The surface of bacterial thioredoxin covered by this nanobody runs from an exposed tryptophan and its neighbouring cysteine, across nonpolar side chains and a short loop, to a helical stretch bearing acidic residues and an arginine. All structures and binding effects described here are computed, and none has been measured in a laboratory.

Target sequence: MGNENSKTTQLSEANFREEVLQNPMPTLVEIGAEWCGGCEIMAPVLERLAVLFTDRVTFRKLDIDANEALAREYGVSELPFLLLFKNGRLVDHVVGVIPANELENRLKKMLEKPEFG

Starting nanobody sequence: QVQLVESGGGLVQAGGSLRLSCAASGYTSSISRMGWFRQAPGKEREGVAAMYINLGITLYADSVKGRFTISRDKGKNTVYLQMDSLKPEDTATYYCAALVPTRYPPNEEHWGQGTQVTVSS

Predicted starting complex, target first:
């Protein structure tokens, strides 16, 4: 398991700006909840991808039950909801469950896209 | 405090329907999610359906998708579980639950006393 991806996994309104918006590392944020069938399905996928993308993508979790305002801001309509950030900017999102290979391809595409200053 | 009162349980033949109700009272403005859990004898309590009161998001266990529907009365703190196409494996005590967010997890959980649903073959 990726050590950085497991250390500070819980996001909140209090740390979201610092941990995500001001983070130059590409970041996947899973918005989920306790007791969420799709979240349970995605958990092993996200764990495997966190290992595969160690030091290239930061994986973080946001509990919707404690963070409804953030969920509303990003238009969360279903759980799980994945947000993909690059240089603190939202560049992609996923609604609900996604096949592991498709999510992997989205992450690879995010890493390969050049940023223009 | 939040208080939850379930109603609507009973005995029904397989293939039948029941409608459960859960009325919340007390300090209900802080409730973020209401829903239904169930527990059969010898089994762990499991989630069945839930609704985020303000966001409108609904969640369902895979075993009940397409058969159960959670809904609410707008303007009231009452949620319903419409249970159609009932099967013997749906037999359980059904509990209403309400979740109140806290500054740091775990969130506050409030539970009803439960209502029995028995589905005969």
């Amino acid at each position: 398991m990726g050590n950085e991806n497991s250390k500070t996994t819980q996001l909140s309104e209090a740390n979201f700006r610092e941990e995500v918006l001001q983070n130059p590392m590409p970041t996947l944020v899973e918005i989920g909840a306790e007791w969420c069938g799709g979240c349970e399905i995605m958990a092993p996928v996200l764990e495997r991808l966190a290992v595969l993308f160690t030091d290239r993508v930061t994986f973080r979790k946001l509990d919707i039950d404690a963070n409804e305002a953030l969920a509303r801001e990003y238009g969360v309509s279903e759980l799980p909801f994945l947000l993909l950030f690059k240089n603190g900017r939202l560049v992609d999102h996923v609604v609900g469950v996604i096949p592991a290979n498709e999510l992997e391809n989205r992450l690879k595409k995010m890493l390969e896209k050049p940023e223009f200053g | 405090q939040v208080q939850l009162v379930e109603s609507g349980g009973g005995l029904v033949q397989a293939g039948g329907s029941l409608r459960l109700s859960c009325a919340a009272s007390g300090y209900t403005s802080s409730i973020s999610r209401m829903g239904w859990f169930r527990q059969a004898p010898g089994k762990e309590r499991e989630g069945v359906a839930a609704m985020y009161i303000n966001l409108g998001i609904t969640l369902y266990a895979d075993s009940v998708k397409g058969r159960f529907t959670i809904s609410r009365d707008k303007g009231k703190n009452t949620v319903y579980l419409q249970m159609d196409s009932l099967k013997p494996e749906d037999t359980a005590t059904y509990y209403c639950a309400a979740l109140v967010p806290t500054r740091y997890p775990p969130n506050e959980e409030h539970w009803g006393q439960g209502t029995q649903v028995t589905v005969s073959s």

Residues are numbered sequentially along each chain, not by an antibody scheme. The starting nanobody has no reliably predicted position on the target, and it serves as the best design so far until a variant replaces it.

L55->N, in the binder's CDR2, is predicted to destabilize the complex. A nonpolar side chain becomes a polar amide, but neither design is placed reliably, so no contact explains the result. The substitution is dropped.

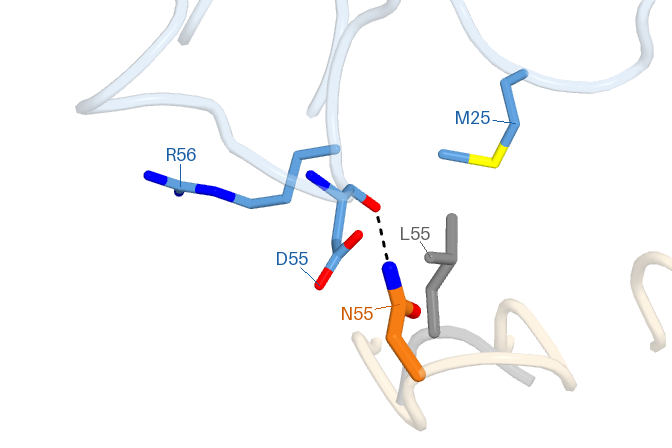
L55->N near target M25, D55 and R56, with the old binder laid onto the new pose, the old side chain gray, the new one orange and target residues blue. In every panel, a dashed line is a polar contact in that particular model; the text follows the consensus of the predictions, so the two can differ.

When R33->Q is introduced into CDR1, predicted binding weakens. The binder loses a positive charge, but its position remains uncertain, so the cost cannot be traced to a target partner. The starting design stays.

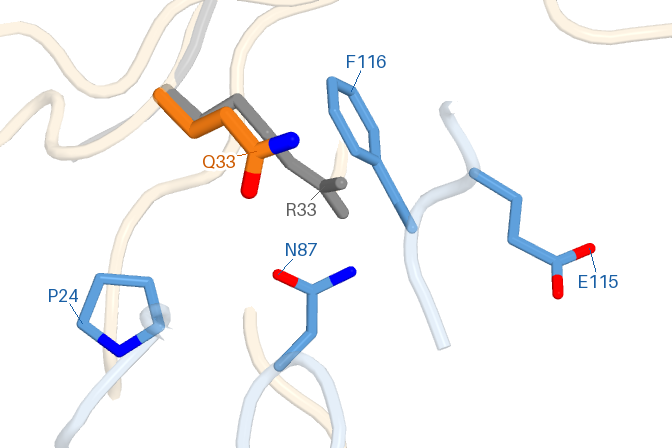
R33->Q near target P24, N87, E115 and F116, with the old binder laid onto the new pose.

N54->V + I57->V + L59->T amounts to a predicted setback. All three CDR2 positions receive short, branched side chains, again without a dependable pose to interpret. None is kept.

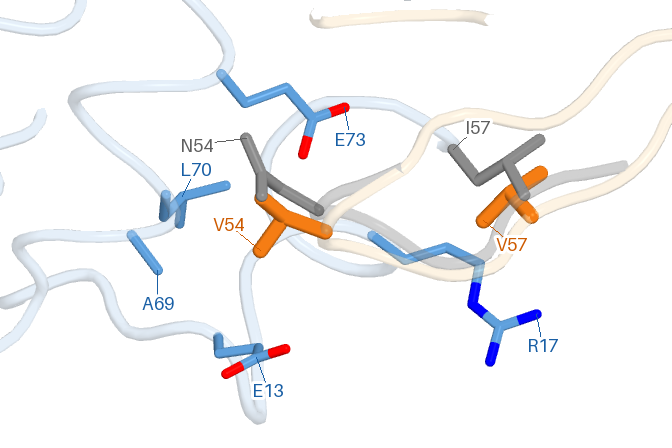
N54->V + I57->V near target E13, R17, A69, L70 and E73, with the old binder laid onto the new pose.

R33->K + N54->D + N107->Y leaves the binder's modelled hold far tighter, and a well-defined complex appears. Binder K33 lies against target D65 and forms a salt bridge with it, while binder D54 pairs with target R72. In CDR3, Y107 rests on target D65 and A66. Complementary charges and a broad aromatic surface plausibly suit this helical stretch, though no substitution can be credited alone. This variant becomes the best design so far.

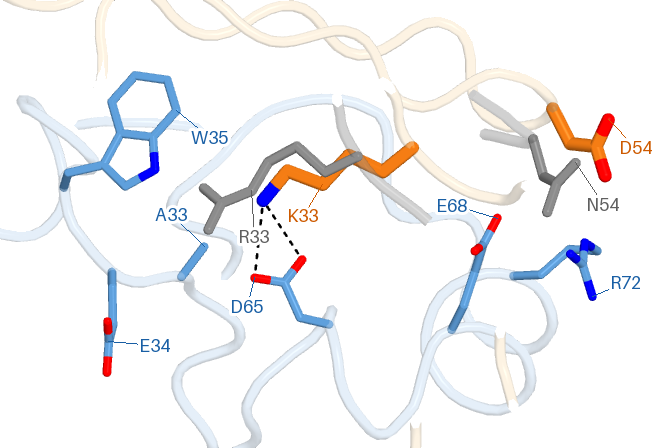
R33->K + N54->D with target W35, D65, E68 and R72.

In terms of predicted binding, P105->S + Y107->N is a step backward. Binder position 105 has no lasting target contact in either form, and N107 trades the ring's packing on target D65 and A66 for a hydrogen bond to the D65 backbone. Binder Y52 and L55 gain some packing, but binder S32 loses its hydrogen bond to target E68. Losing the ring or the proline's rigidity could explain the decline, and both substitutions are dropped.

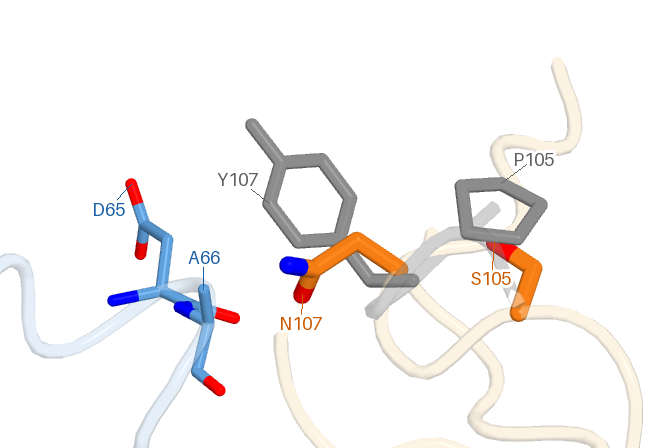
P105->S + Y107->N with target D65 and A66.

L55->G + I57->M + Y107->N greatly destabilizes the modelled complex. Beforehand, binder L55 lies against target E68 and R72, I57 against target V76 and S77, and Y107 against target D65 and A66. The variant has no dependable pose and is set aside. Since the previous variant keeps its pose with N107, the CDR2 changes probably add to the damage.

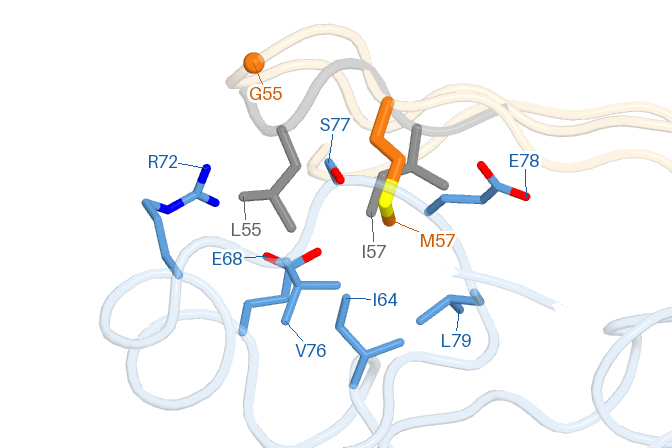
L55->G + I57->M with target E68, R72, V76 and S77.

When Y52->G + L55->M is introduced into the best design so far, predicted binding is much weaker. Binder Y52 had packed against target I64 and hydrogen-bonded to target D65, and glycine has no side chain for either task. Methionine also replaces the leucine lying on target E68 and R72, so the blame cannot be divided. The variant loses its defined position and is not kept.

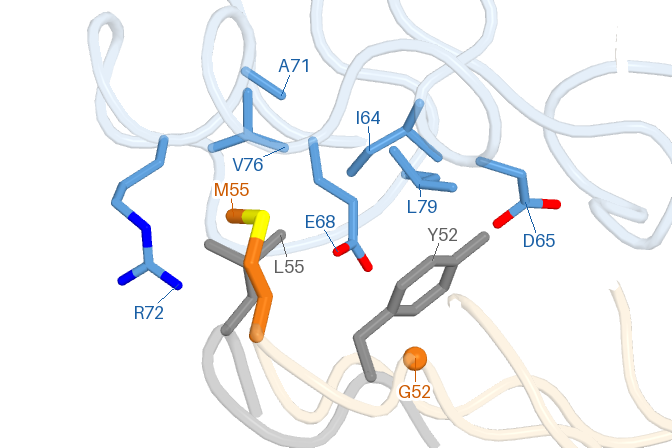
Y52->G + L55->M with target I64, D65, E68 and R72.

S32->L + L55->N + Y107->N is a large predicted setback, with no reliable placement. Leucine cannot reproduce the hydrogen bond from binder S32 to target E68, and the two asparagines replace side chains that had covered target D65, A66, E68 and R72. Disturbing several supports on the same stretch may be too much, and the variant is discarded.

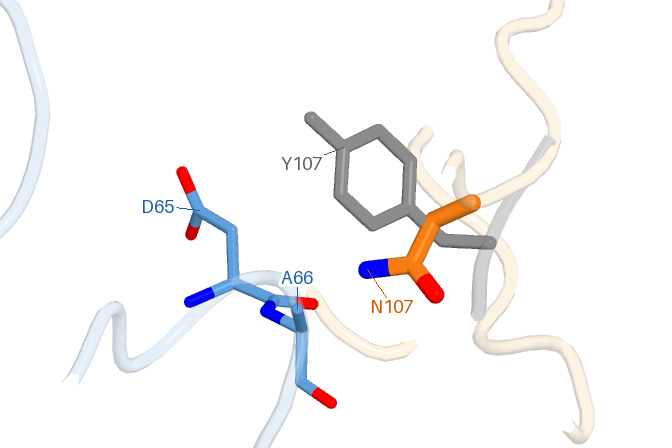
Y107->N with target D65 and A66, the variant laid onto the earlier design's pose.

E109->Y leaves the binder's computed hold tighter. The CDR3 glutamate had no persistent contact, and the tyrosine only grazes target W35 and D65. Elsewhere, binder Y52 gains packing on target D65 and binder L55 on target I64, while binder S32 loses its hydrogen bond to target E68 and binder K33 its packing on target D65. Removing a negative charge near an acidic patch may help, but the contacts do not settle the cause. Y109 is carried forward.

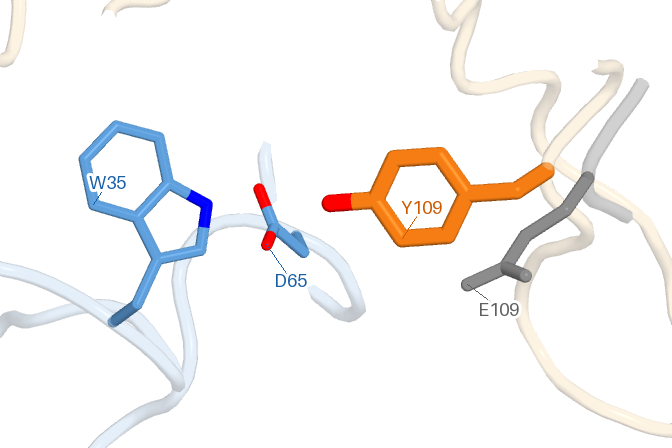
E109->Y with target W35 and D65.

For predicted binding, L99->V + Y107->F is a long step backward. Binder L99 had rested on target D65, which the shorter valine no longer touches consistently. Binder F107 still covers target D65 and A66. This points to lost reach at position 99, although the missing tyrosine hydroxyl may also matter. Neither CDR3 substitution is kept.

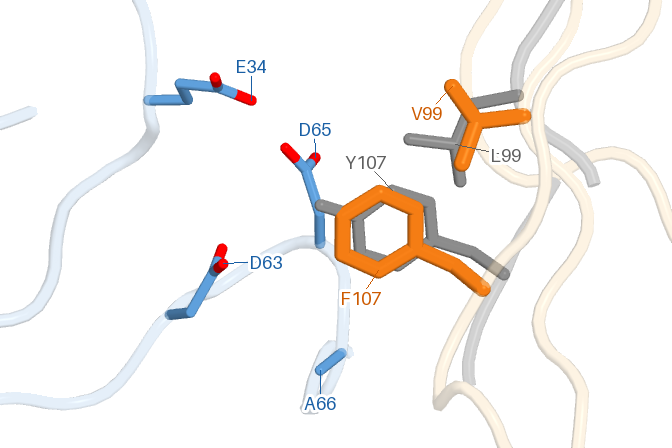
L99->V + Y107->F with target E34, D63, D65 and A66.

I57->H + L99->R + Y107->R is predicted to destabilize the complex severely. Binder I57 had lain along target V76, S77 and E78, with binder L99 and Y107 both on target D65, and now no clear pose remains. Arginines might seem suited to an acidic surface, but here they may crowd binder K33 and sacrifice close packing. The histidine's share is unknown, and all three are dropped.

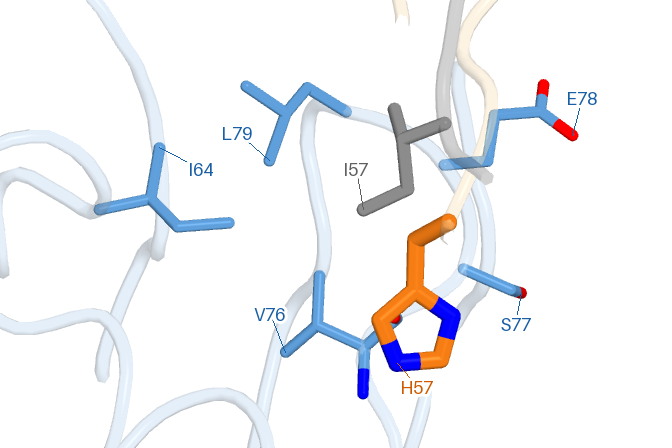
I57->H with target I64, V76, S77, E78 and L79.

With A50->K + Y52->D in CDR2, expected binding weakens sharply and the binder's position becomes uncertain. Binder A50 had sat against target W35, while Y52 covered target I64, D65 and L79 and hydrogen-bonded to D65. Both substitutions put charges into closely packed sites, where shedding water is probably costly. The variant is not retained.

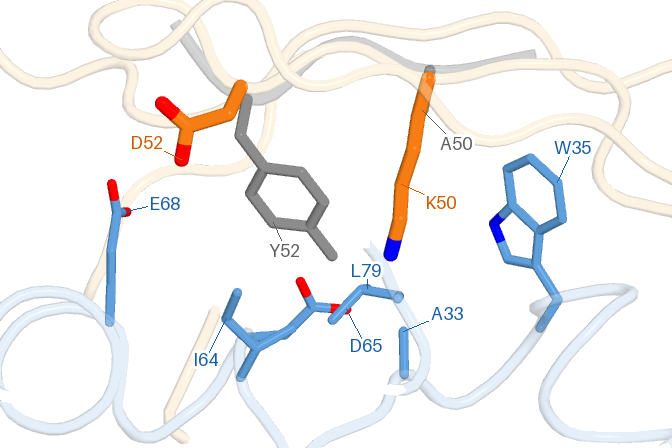
A50->K + Y52->D with target W35, I64, D65 and L79, the variant laid onto the earlier design's pose.

L55->P comes out as a major predicted setback. The binder's leucine had spanned target I64, E68 and R72, whereas proline only brushes target V76 and S77. Binder L59 gains contact with target C36, and binder D54 is no longer close to the like charge of target E68, but these changes do not compensate. Proline probably lacks the necessary reach and may distort CDR2, so L55 stays.

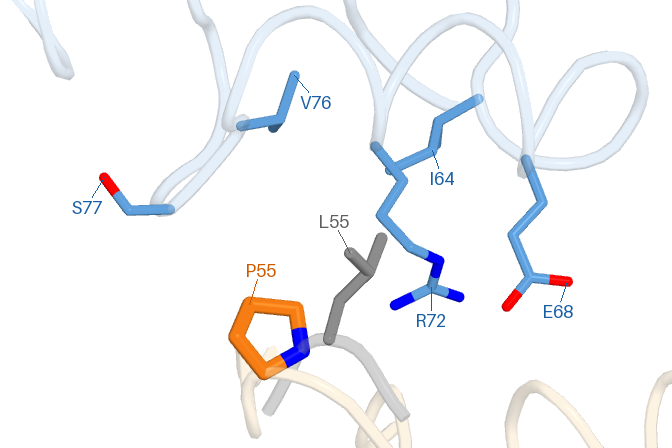
L55->P with target I64, E68, R72, V76 and S77.

Y52->D leaves the modelled hold far looser, with no trustworthy pose. This substitution is therefore damaging even without the lysine at binder position 50. Aspartate gives up the ring's packing on target I64, D65 and L79, and probably repels the D65 carboxylate where tyrosine had offered a hydrogen bond. Y52 stays.

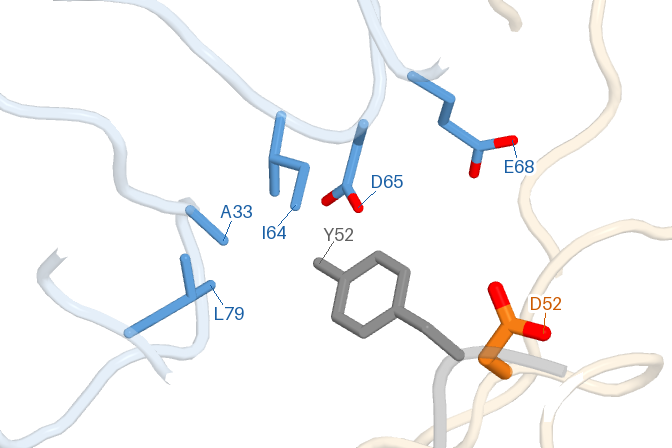
Y52->D with target A33, I64, D65, E68 and L79.

In terms of predicted binding, S32->Q + L59->I is an improvement over the best design so far. Binder S32 had only skimmed target E68, whereas the longer glutamine lies against it and hydrogen-bonds to the backbone of target D65. Binder I59 keeps the leucine's contacts with target W35 and L79 and adds C36. Next door, binder Y60 gains a hydrogen bond between its backbone and that of target G37. Either substitution could account for the gain, and both are carried forward.

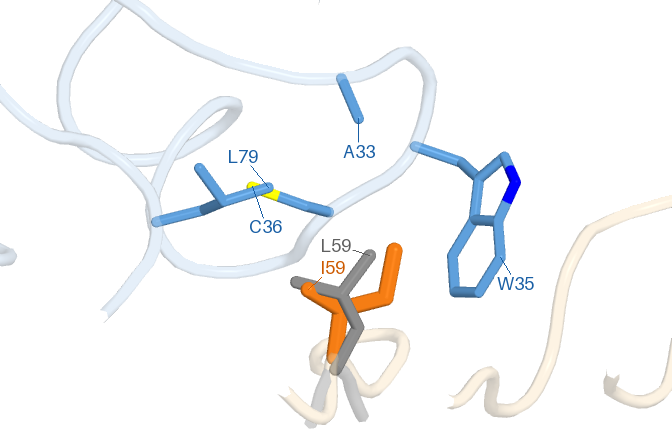
L59->I with target A33, W35, C36 and L79.

Q32->Y strongly destabilizes the predicted complex. The tyrosine contacts target D65 and E68, and its hydrogen bond goes to the backbone of target I64 instead of D65. However, binder L55 loses its packing on target E68 and R72, binder P106 leaves target A66, and binder D62 comes near the like charge of target E40. The bulky ring appears to fit locally by shifting the rest of the interface, and Q32 is retained.

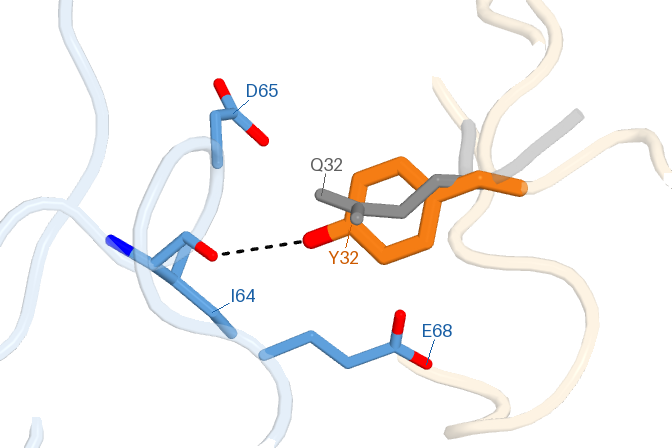
Q32->Y with target I64, D65 and E68.

The best design overall carries S32->Q + R33->K + N54->D + L59->I + N107->Y + E109->Y. It has a confidently modelled interface and is predicted to bind far better than the starting nanobody.

Final sequence: QVQLVESGGGLVQAGGSLRLSCAASGYTSSIQKMGWFRQAPGKEREGVAAMYIDLGITIYADSVKGRFTISRDKGKNTVYLQMDSLKPEDTATYYCAALVPTRYPPYEYHWGQGTQVTVSS

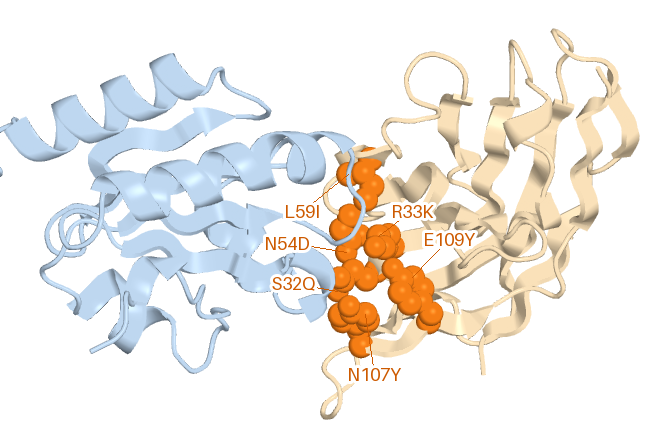
The whole final complex, with the target pale blue, the binder pale orange and side chains that differ from the start as orange spheres.

The predictions favor a binder that surrounds target D65 and complements the nearby charges. Binder K33 pairs with target D65 and binder D54 with target R72, although these arrive together with Y107 and their separate worth is unknown. The clearest preferences are in CDR2: a tyrosine at 52 that both packs and hydrogen-bonds, and a leucine at 55 that reaches across target I64, E68 and R72. Binder L99, P106 and Y107 cover target D65 and A66, a slender polar glutamine suits binder position 32, and tyrosine is preferred to glutamate at 109.

On the target's loops, the predictions favor nonpolar packing, with binder F37, A50 and I59 around target W35, binder I57 on target V76 and S77, and a backbone hydrogen bond from binder Y60 to nearby target G37. They argue against aspartate at binder position 52, proline at 55 and tyrosine at 32. Combinations that put charges at binder positions 50, 99 or 107, or shorten the side chains at 55, 99 or 107, also fare poorly in the models.